Biochemist: The target is a DUF7553 family protein from Haloarculaceae: MASRLAIARDAVQTASERTDDPTVHEQCQSIVQALSGLAGEETLDDDVREGDRLEQLEHQLVKLGDQTDGVVQRQLSVARDNIDRFRQERAPDWESDSQ

The starting antibody Fv, numbered sequentially along each chain, is: VH: QVQLQQSGPGLVKPSGTLSLTCAVSGASITGGYEPSWVRQSPGRGLEWIGGIYAGGYAVYSPSLKSRVTMSVDQPKNQFSLHLTSVTAADTAVYYCAREEEGFDYWGQGTLVTVSS VL: DIQLTQSPSSLSVSVGDRVTITCRASQAIKKSLAWYQQKPGKAPKLLLYAASKLQSGVPSRFSGSGSGTDFTLTISSLQPEDFATYYCQHYSRYFFFGGGTKVEIK

This is the structural model for those sequences.
Amino acid sequence: MASRLAIARDAVQTASERTDDPTVHEQCQSIVQALSGLAGEETLDDDVREGDRLEQLEHQLVKLGDQTDGVVQRQLSVARDNIDRFRQERAPDWESDSQ
Amino acid sequence: QVQLQQSGPGLVKPSGTLSLTCAVSGASITGGYEPSWVRQSPGRGLEWIGGIYAGGYAVYSPSLKSRVTMSVDQPKNQFSLHLTSVTAADTAVYYCAREEEGFDYWGQGTLVTVSS
Amino acid sequence: DIQLTQSPSSLSVSVGDRVTITCRASQAIKKSLAWYQQKPGKAPKLLLYAASKLQSGVPSRFSGSGSGTDFTLTISSLQPEDFATYYCQHYSRYFFFGGGTKVEIK
Repeated sequence: MASRLAIARDAVQTASERTDDPTVHEQCQSIVQALSGLAGEETLDDDVREGDRLEQLEHQLVKLGDQTDGVVQRQLSVARDNIDRFRQERAPDWESDSQ
Repeated sequence: QVQLQQSGPGLVKPSGTLSLTCAVSGASITGGYEPSWVRQSPGRGLEWIGGIYAGGYAVYSPSLKSRVTMSVDQPKNQFSLHLTSVTAADTAVYYCAREEEGFDYWGQGTLVTVSS
Repeated sequence: DIQLTQSPSSLSVSVGDRVTITCRASQAIKKSLAWYQQKPGKAPKLLLYAASKLQSGVPSRFSGSGSGTDFTLTISSLQPEDFATYYCQHYSRYFFFGGGTKVEIK
């Protein structure tokens, strides 16, 4: 039922609530805000800009995953999975039936 | 006090579907903890089956992924396990558990025997 | 996949003994390692998490240490109720359990 970007946002929100590292918390909150904006927007001005923003968010999540452990790291992994799948599902050349 | 109470049949025929339910009391199933299923058999020891994450997203053990589904019934504060195409190798004690930095609460366990 | 190797697989000990159980990961993990106690016919009980943090209600004679690949569970003075099987477990995206260590009272 929940969209992939909403699932990713909720996972990063959980990570932000569970971490005791203020830097990780702040970075997670920034990612939550970015995902909320993307999940709430029905129209986008530029598919290339959307792809670039999602790629940057995935990169940030990888770096955070490397800095974290336990529940926090696990939630960030869920977020990455759902962003990656969202991007793959919007890819036109192979959209015919995979996933 | 958080409690996990399991229910479901303890005998399943080969090629059938194993179905178990875990009822949670004393805490909300959506409270940021990951409802999970674990099983234990003499041959394989403790084996994680899967867990449910934020938004109802499930992650399954790669070895069981093709045969397992898990779901949440939020109004009943329950979560369930379905394992299809069972064989004698699936005979085990099945536990539901709640994950937060390890599995801090466990159900009572249900021995499920796969036999004709 | 990460494999967890526990040693010894079993030991016979006396009340009052200091018991040390080891868990070795096949590749480095940070501190996402838990220890469980299981008695026959019962569900496992969480003793320690994050390698060394004591779960609420667990006696202080239980302690844990380690990071990376080598982890230990120590019982400083074994009590009769500590006869059980002990498991280590790594928790990440997937969950991996060690094979267990059976602690038998001599």

Structural biologist: The structures are computed, so every effect on binding is a prediction rather than a measurement.

Biochemist: The first mutant combines L:Lys31His, L:Ser32His and L:Arg93Phe. What do the original residues touch?

Structural biologist: In light-chain CDR1, L:Lys31 and L:Ser32 hydrogen-bond to the target's loop residue Asp69, and the serine also to the Gly70 backbone. L:Arg93, in CDR3, forms a salt bridge with target Asp81. Computed binding goes down sharply. No reliable pose emerges, and I can't single out one replacement.

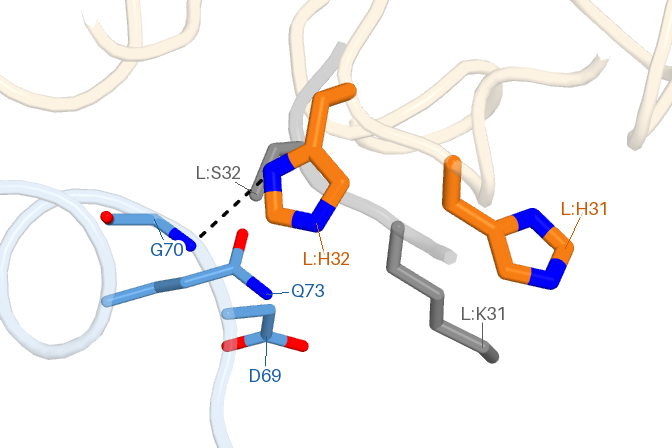
L:Ser32His and L:Lys31His near target Asp69, Gly70 and Gln73, with old side chains gray, new ones orange and target residues blue. Throughout, dashed lines are the polar contacts of just the one model drawn; the text follows the consensus of the predictions, so the two can differ.

Biochemist: What about L:Tyr91Phe?

Structural biologist: This CDR3 tyrosine rests against target Gly70. Removing its hydroxyl sends computed binding far down and leaves the pose uncertain. The contacts don't explain so large an effect.

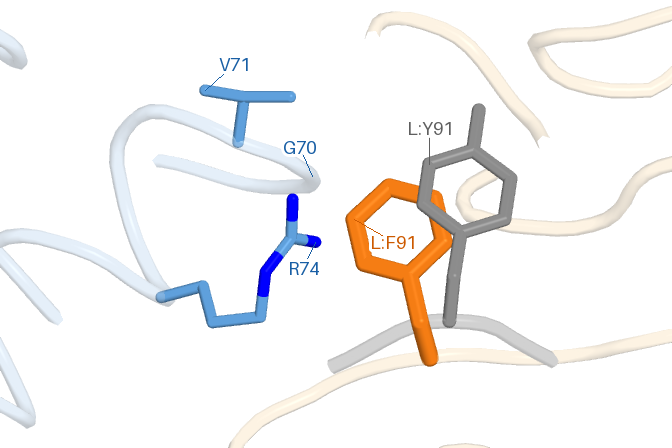
L:Tyr91Phe laid onto the earlier pose, with target Gly70, Val71 and Arg74.

Biochemist: And H:Glu34Arg, in heavy-chain CDR1?

Structural biologist: The glutamate makes a salt bridge with Arg74 and a hydrogen bond to Gln75, both on a target helix. Computed binding goes down steeply, with no dependable placement of the antibody. Reversing the charge probably turns attraction to Arg74 into repulsion.

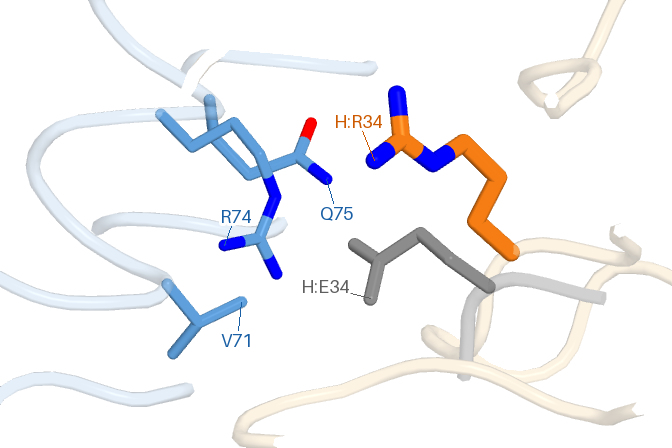
H:Glu34Arg with target Val71, Arg74 and Gln75.

Biochemist: What does L:Ser32His do alone?

Structural biologist: The serine holds the target loop through hydrogen bonds to Asp69 and Gly70. This replacement is enough to bring computed binding far down, and the pose becomes unreliable. A ring may not fit where the small hydroxyl sits.

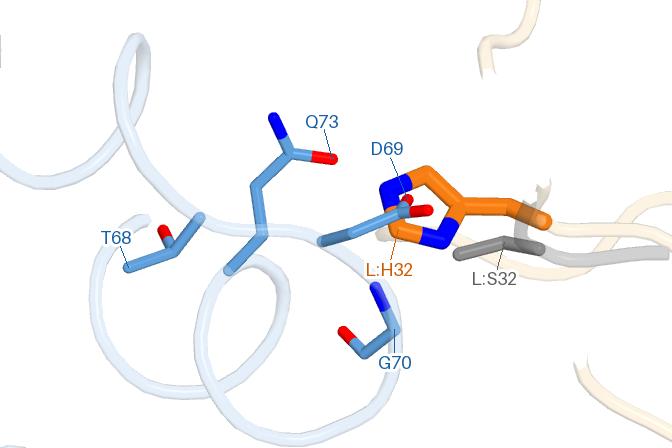
L:Ser32His with target Thr68, Asp69, Gly70 and Gln73.

Biochemist: How does L:Arg93Asn fare, given the arginine's salt bridge to target Asp81?

Structural biologist: Computed binding stays about level, so we keep the starting design. Asparagine only grazes target Arg74 and Ser77, while H:Tyr57 gains a hydrogen bond to Asp81, which may offset the lost bridge.

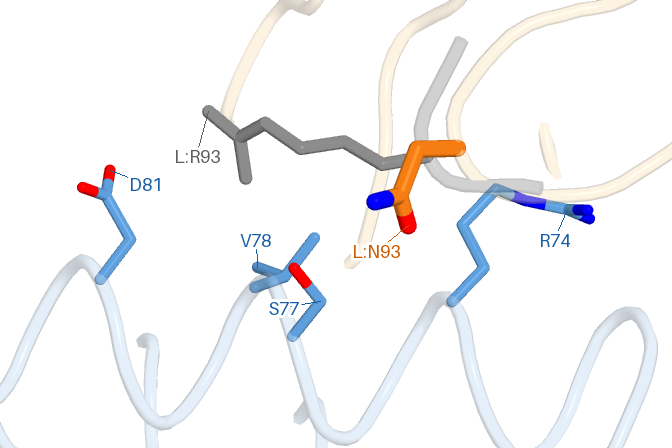
L:Arg93Asn with target Arg74, Ser77, Val78 and Asp81.

Biochemist: And L:Arg93Tyr, replacing that same partner of Asp81?

Structural biologist: Computed binding goes up, making this the best design so far. The tyrosine lies against Ser77 and Val78 on the target helix, and H:Tyr57 again bonds to Asp81. Since the asparagine mutant has that bond too, the ring's packing is the likelier source of the gain.

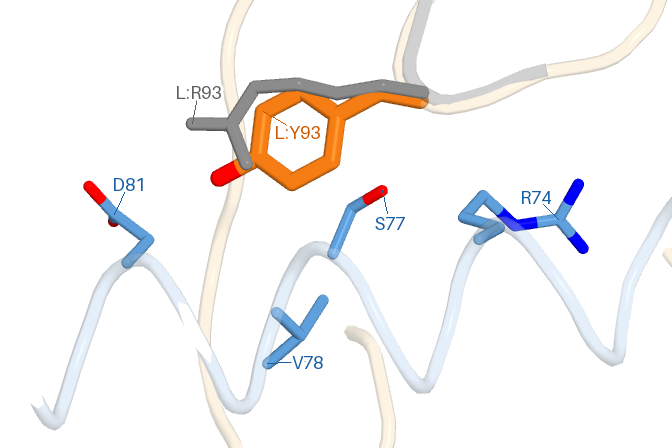
L:Arg93Tyr with target Arg74, Ser77, Val78 and Asp81.

Biochemist: Building on that, what does H:Glu99Asn do?

Structural biologist: This CDR3 glutamate also forms a salt bridge with target Arg74. With the replacement, computed binding goes down. Asparagine hardly reaches Arg74, and a salt bridge gained between H:Glu100 and target Arg18 apparently doesn't make up for it.

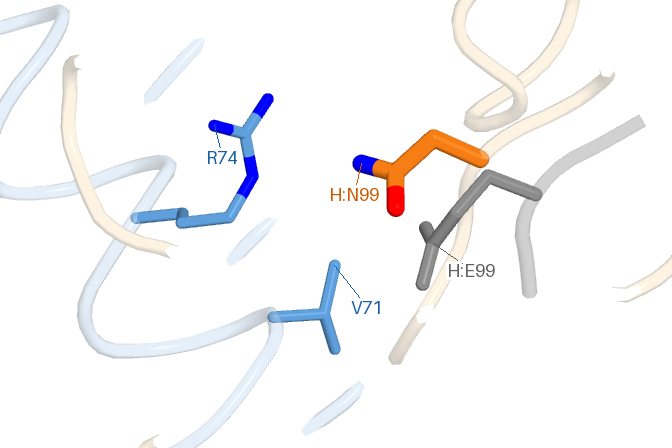
H:Glu99Asn with target Val71 and Arg74.

Biochemist: What about L:Ser32Lys?

Structural biologist: In the best design so far, the serine bonds to target Asp69 through both backbone and side chain. Computed binding goes down heavily, and no convincing complex forms. Lysine could in principle pair with aspartate, but, as with histidine, size is the likely obstacle.

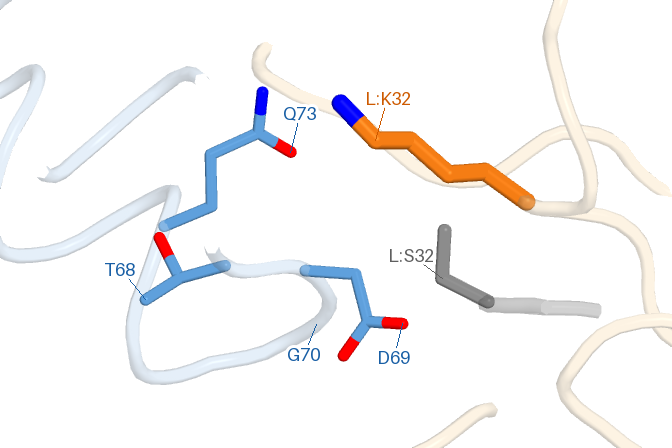
L:Ser32Lys with target Thr68, Asp69, Gly70 and Gln73.

Biochemist: Suppose we combine H:Tyr53Gln, H:Glu99Tyr and L:Lys31Arg.

Structural biologist: H:Tyr53, in CDR2, leans on target Arg74 and Val78, H:Glu99 pairs with Arg74, and the L:Lys31 backbone bonds to Asp69. Computed binding goes far down, without a trustworthy pose. Disturbing two partners of Arg74 may be responsible, though the three effects can't be separated.

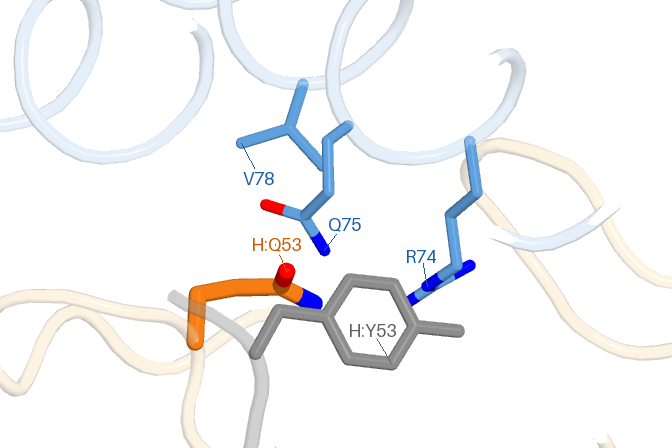
H:Tyr53Gln with target Arg74, Gln75 and Val78.

Biochemist: And H:Ala54Asn with L:Ser32Tyr and L:Ser92Asp?

Structural biologist: The alanine sits against Ala11 and Thr14 on another target helix. L:Ser32 bonds to Asp69, and the L:Ser92 backbone to Arg74. There is a large drop in computed binding, and the pose is unresolved. That fits crowding at L:32, but the other replacements could contribute.

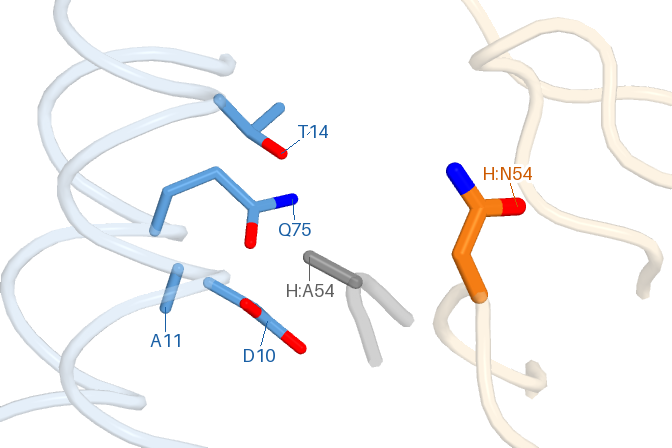
H:Ala54Asn laid onto the earlier pose, with target Asp10, Ala11, Thr14 and Gln75.

Biochemist: What happens with L:Phe95Gln?

Structural biologist: This CDR3 phenylalanine lies against target Arg74. Computed binding goes up strongly, and the mutant becomes the best design so far. Glutamine hydrogen-bonds to Arg74, while H:Glu34 gains a salt bridge to target Arg18 and L:Tyr91 gains contact with Val71. An amide probably suits the charged arginine better than the ring does, and may let neighbors settle.

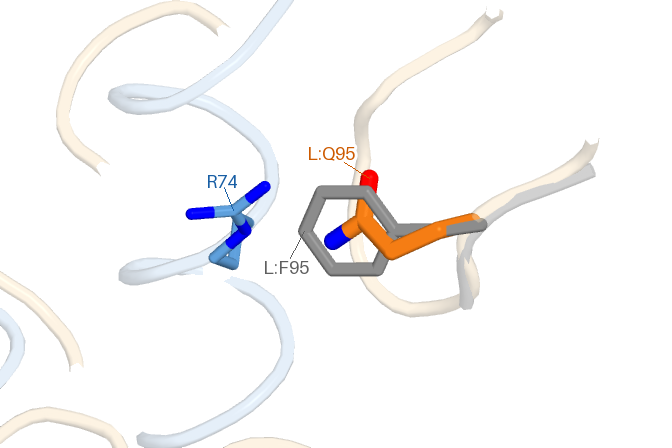
L:Phe95Gln with target Arg74.

Biochemist: From there, what about H:Tyr57Arg, H:Glu99Ile and H:Glu100Ser?

Structural biologist: H:Tyr57 covers target Ile7, Val78 and Asn82 and bonds to Asp81. H:Glu99 pairs with Arg74, while H:Glu100 only brushes Arg18 and Val71. Together, the replacements take computed binding down.

The new arginine forms a salt bridge with Asp81 but sits near the target's like-charged Arg85. Isoleucine scarcely meets Arg74, and serine bonds to Arg18 and, through its backbone, Arg74. The CDR2 backbone gains hydrogen bonds, while H:Gly32 and H:Glu34 lose theirs or their charge pairing with Arg18. Repulsion and lost contacts plausibly outweigh the gains.

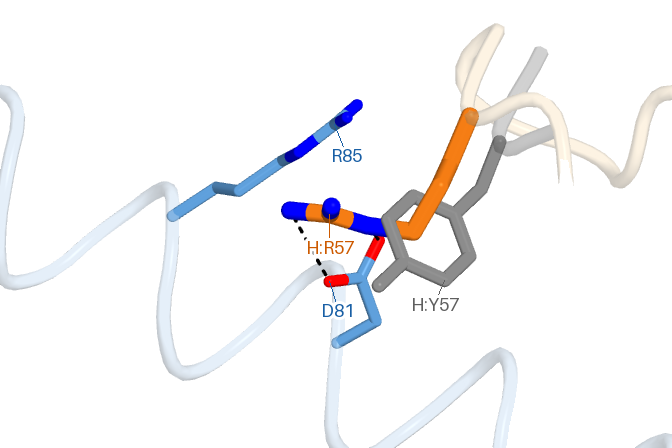
H:Tyr57Arg with target Asp81 and Arg85, the old binder laid onto the new pose.

Biochemist: How about H:Gly55Arg, H:Glu99Asn and L:Tyr91Thr together?

Structural biologist: The CDR2 glycine makes only glancing contact with target Ile7 and Asp10. H:Glu99 pairs with Arg74, and L:Tyr91 rests on Gly70 and Val71. Computed binding goes up, so all three carry forward in the best design so far.

The arginine stretches along Ala6 and Ile7 and forms a salt bridge with Asp10. The threonine backbone bonds to Arg74, which the asparagine hardly touches. Nearby, H:Tyr53 gains packing on Gln75, H:Ala54 shifts from Ala11 to Asp10, and Arg18 loses its bridge to H:Glu34 but gains packing from H:Glu100. The Asp10 pairing is a plausible benefit, but no mutant isolates it, and H:Glu99Asn alone lowers computed binding in an earlier background.

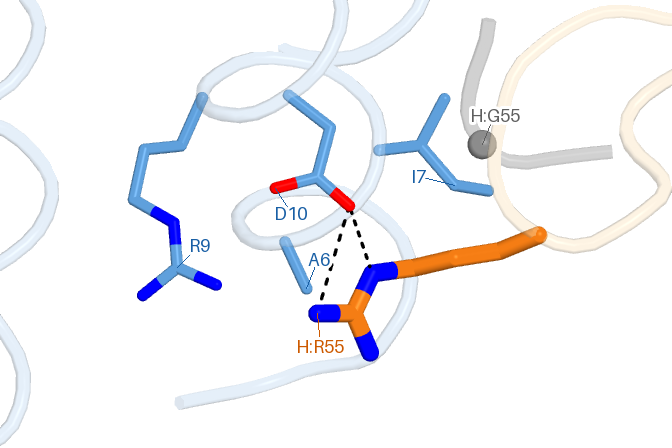
H:Gly55Arg with target Ala6, Ile7, Arg9 and Asp10.

Biochemist: What does H:Asn99Phe do, starting from that faint contact with target Arg74?

Structural biologist: Computed binding goes down by a wide margin. The ring does press against Arg74, and the L:Ser92 backbone gains a bond there. However, backbone hydrogen bonds disappear from H:Glu100 and L:Thr91 to Arg74, and from L:Lys31 to Asp69. The added bulk probably displaces this network.

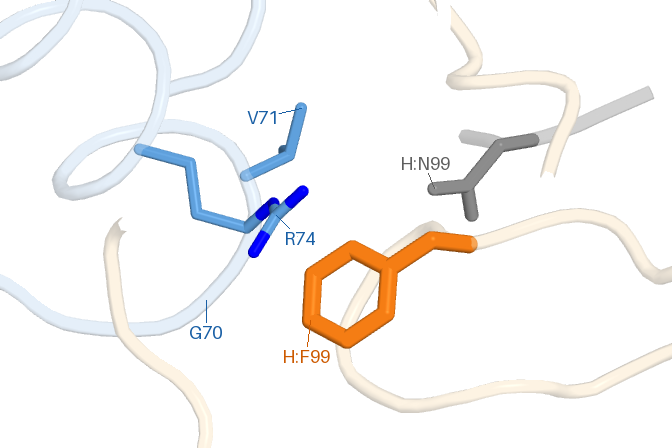
H:Asn99Phe with target Gly70, Val71 and Arg74.

Biochemist: And H:Gly31Gln?

Structural biologist: This CDR1 glycine just skims target Arg18. Computed binding is essentially unchanged, and the replacement isn't kept. Glutamine makes equally little contact, suggesting a peripheral position.

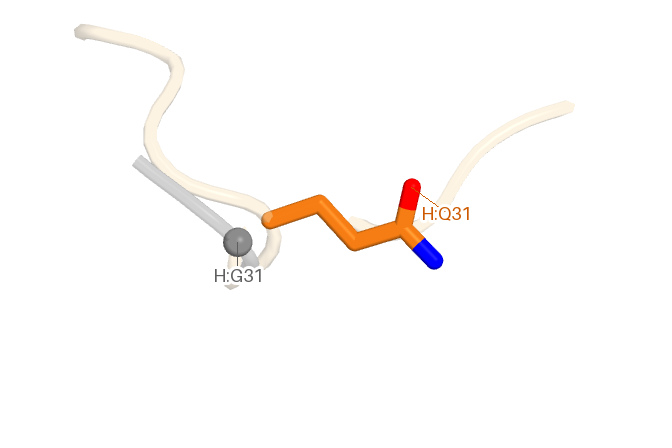
H:Gly31Gln, with no target residue close enough to be drawn.

Biochemist: Which design is best overall?

Structural biologist: The one carrying H:Gly55Arg, H:Glu99Asn, L:Tyr91Thr, L:Arg93Tyr and L:Phe95Gln. Its computed binding is far above the starting design's, and its interface is confidently predicted: VH: QVQLQQSGPGLVKPSGTLSLTCAVSGASITGGYEPSWVRQSPGRGLEWIGGIYARGYAVYSPSLKSRVTMSVDQPKNQFSLHLTSVTAADTAVYYCARNEEGFDYWGQGTLVTVSS VL: DIQLTQSPSSLSVSVGDRVTITCRASQAIKKSLAWYQQKPGKAPKLLLYAASKLQSGVPSRFSGSGSGTDFTLTISSLQPEDFATYYCQHTSYYQFFGGGTKVEIK

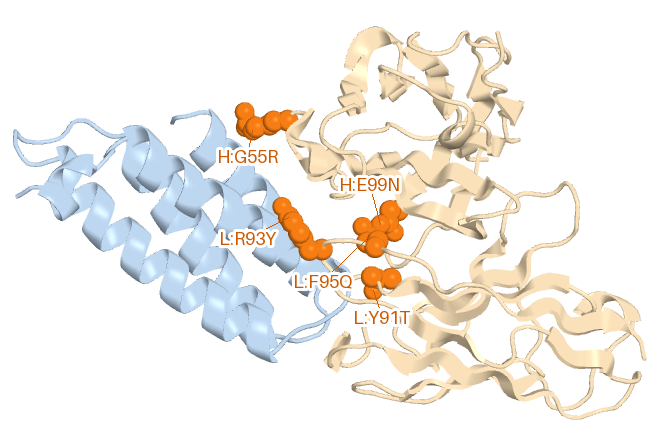
The whole final complex, target pale blue and binder pale orange, with side chains that differ from the start as orange spheres.

Biochemist: So what does this target want from a binder?

Structural biologist: The predictions favor polar partners around target Arg74: an acid at H:34, backbone hydrogen bonds from H:100 and L:91, and glutamine at L:95, though it packs against Arg74 in the final model rather than hydrogen-bonding. Along that helix, tyrosines at H:53, H:57 and L:93 cover Val78 and its neighbors. The Asp69–Gly70 loop favors a small serine at L:32, with hydrogen bonds from L:Lys30 and L:Lys31 alongside. On the other helix, H:Glu100 pairs with Arg18 and H:Arg55 with Asp10, although their individual contributions are untested.

The predictions argue against a positive charge at H:34, larger side chains at L:32, and phenylalanine at H:99 or L:91. More tentatively, avoid arginine at H:57, where reaching Asp81 also brings it close to the target's Arg85.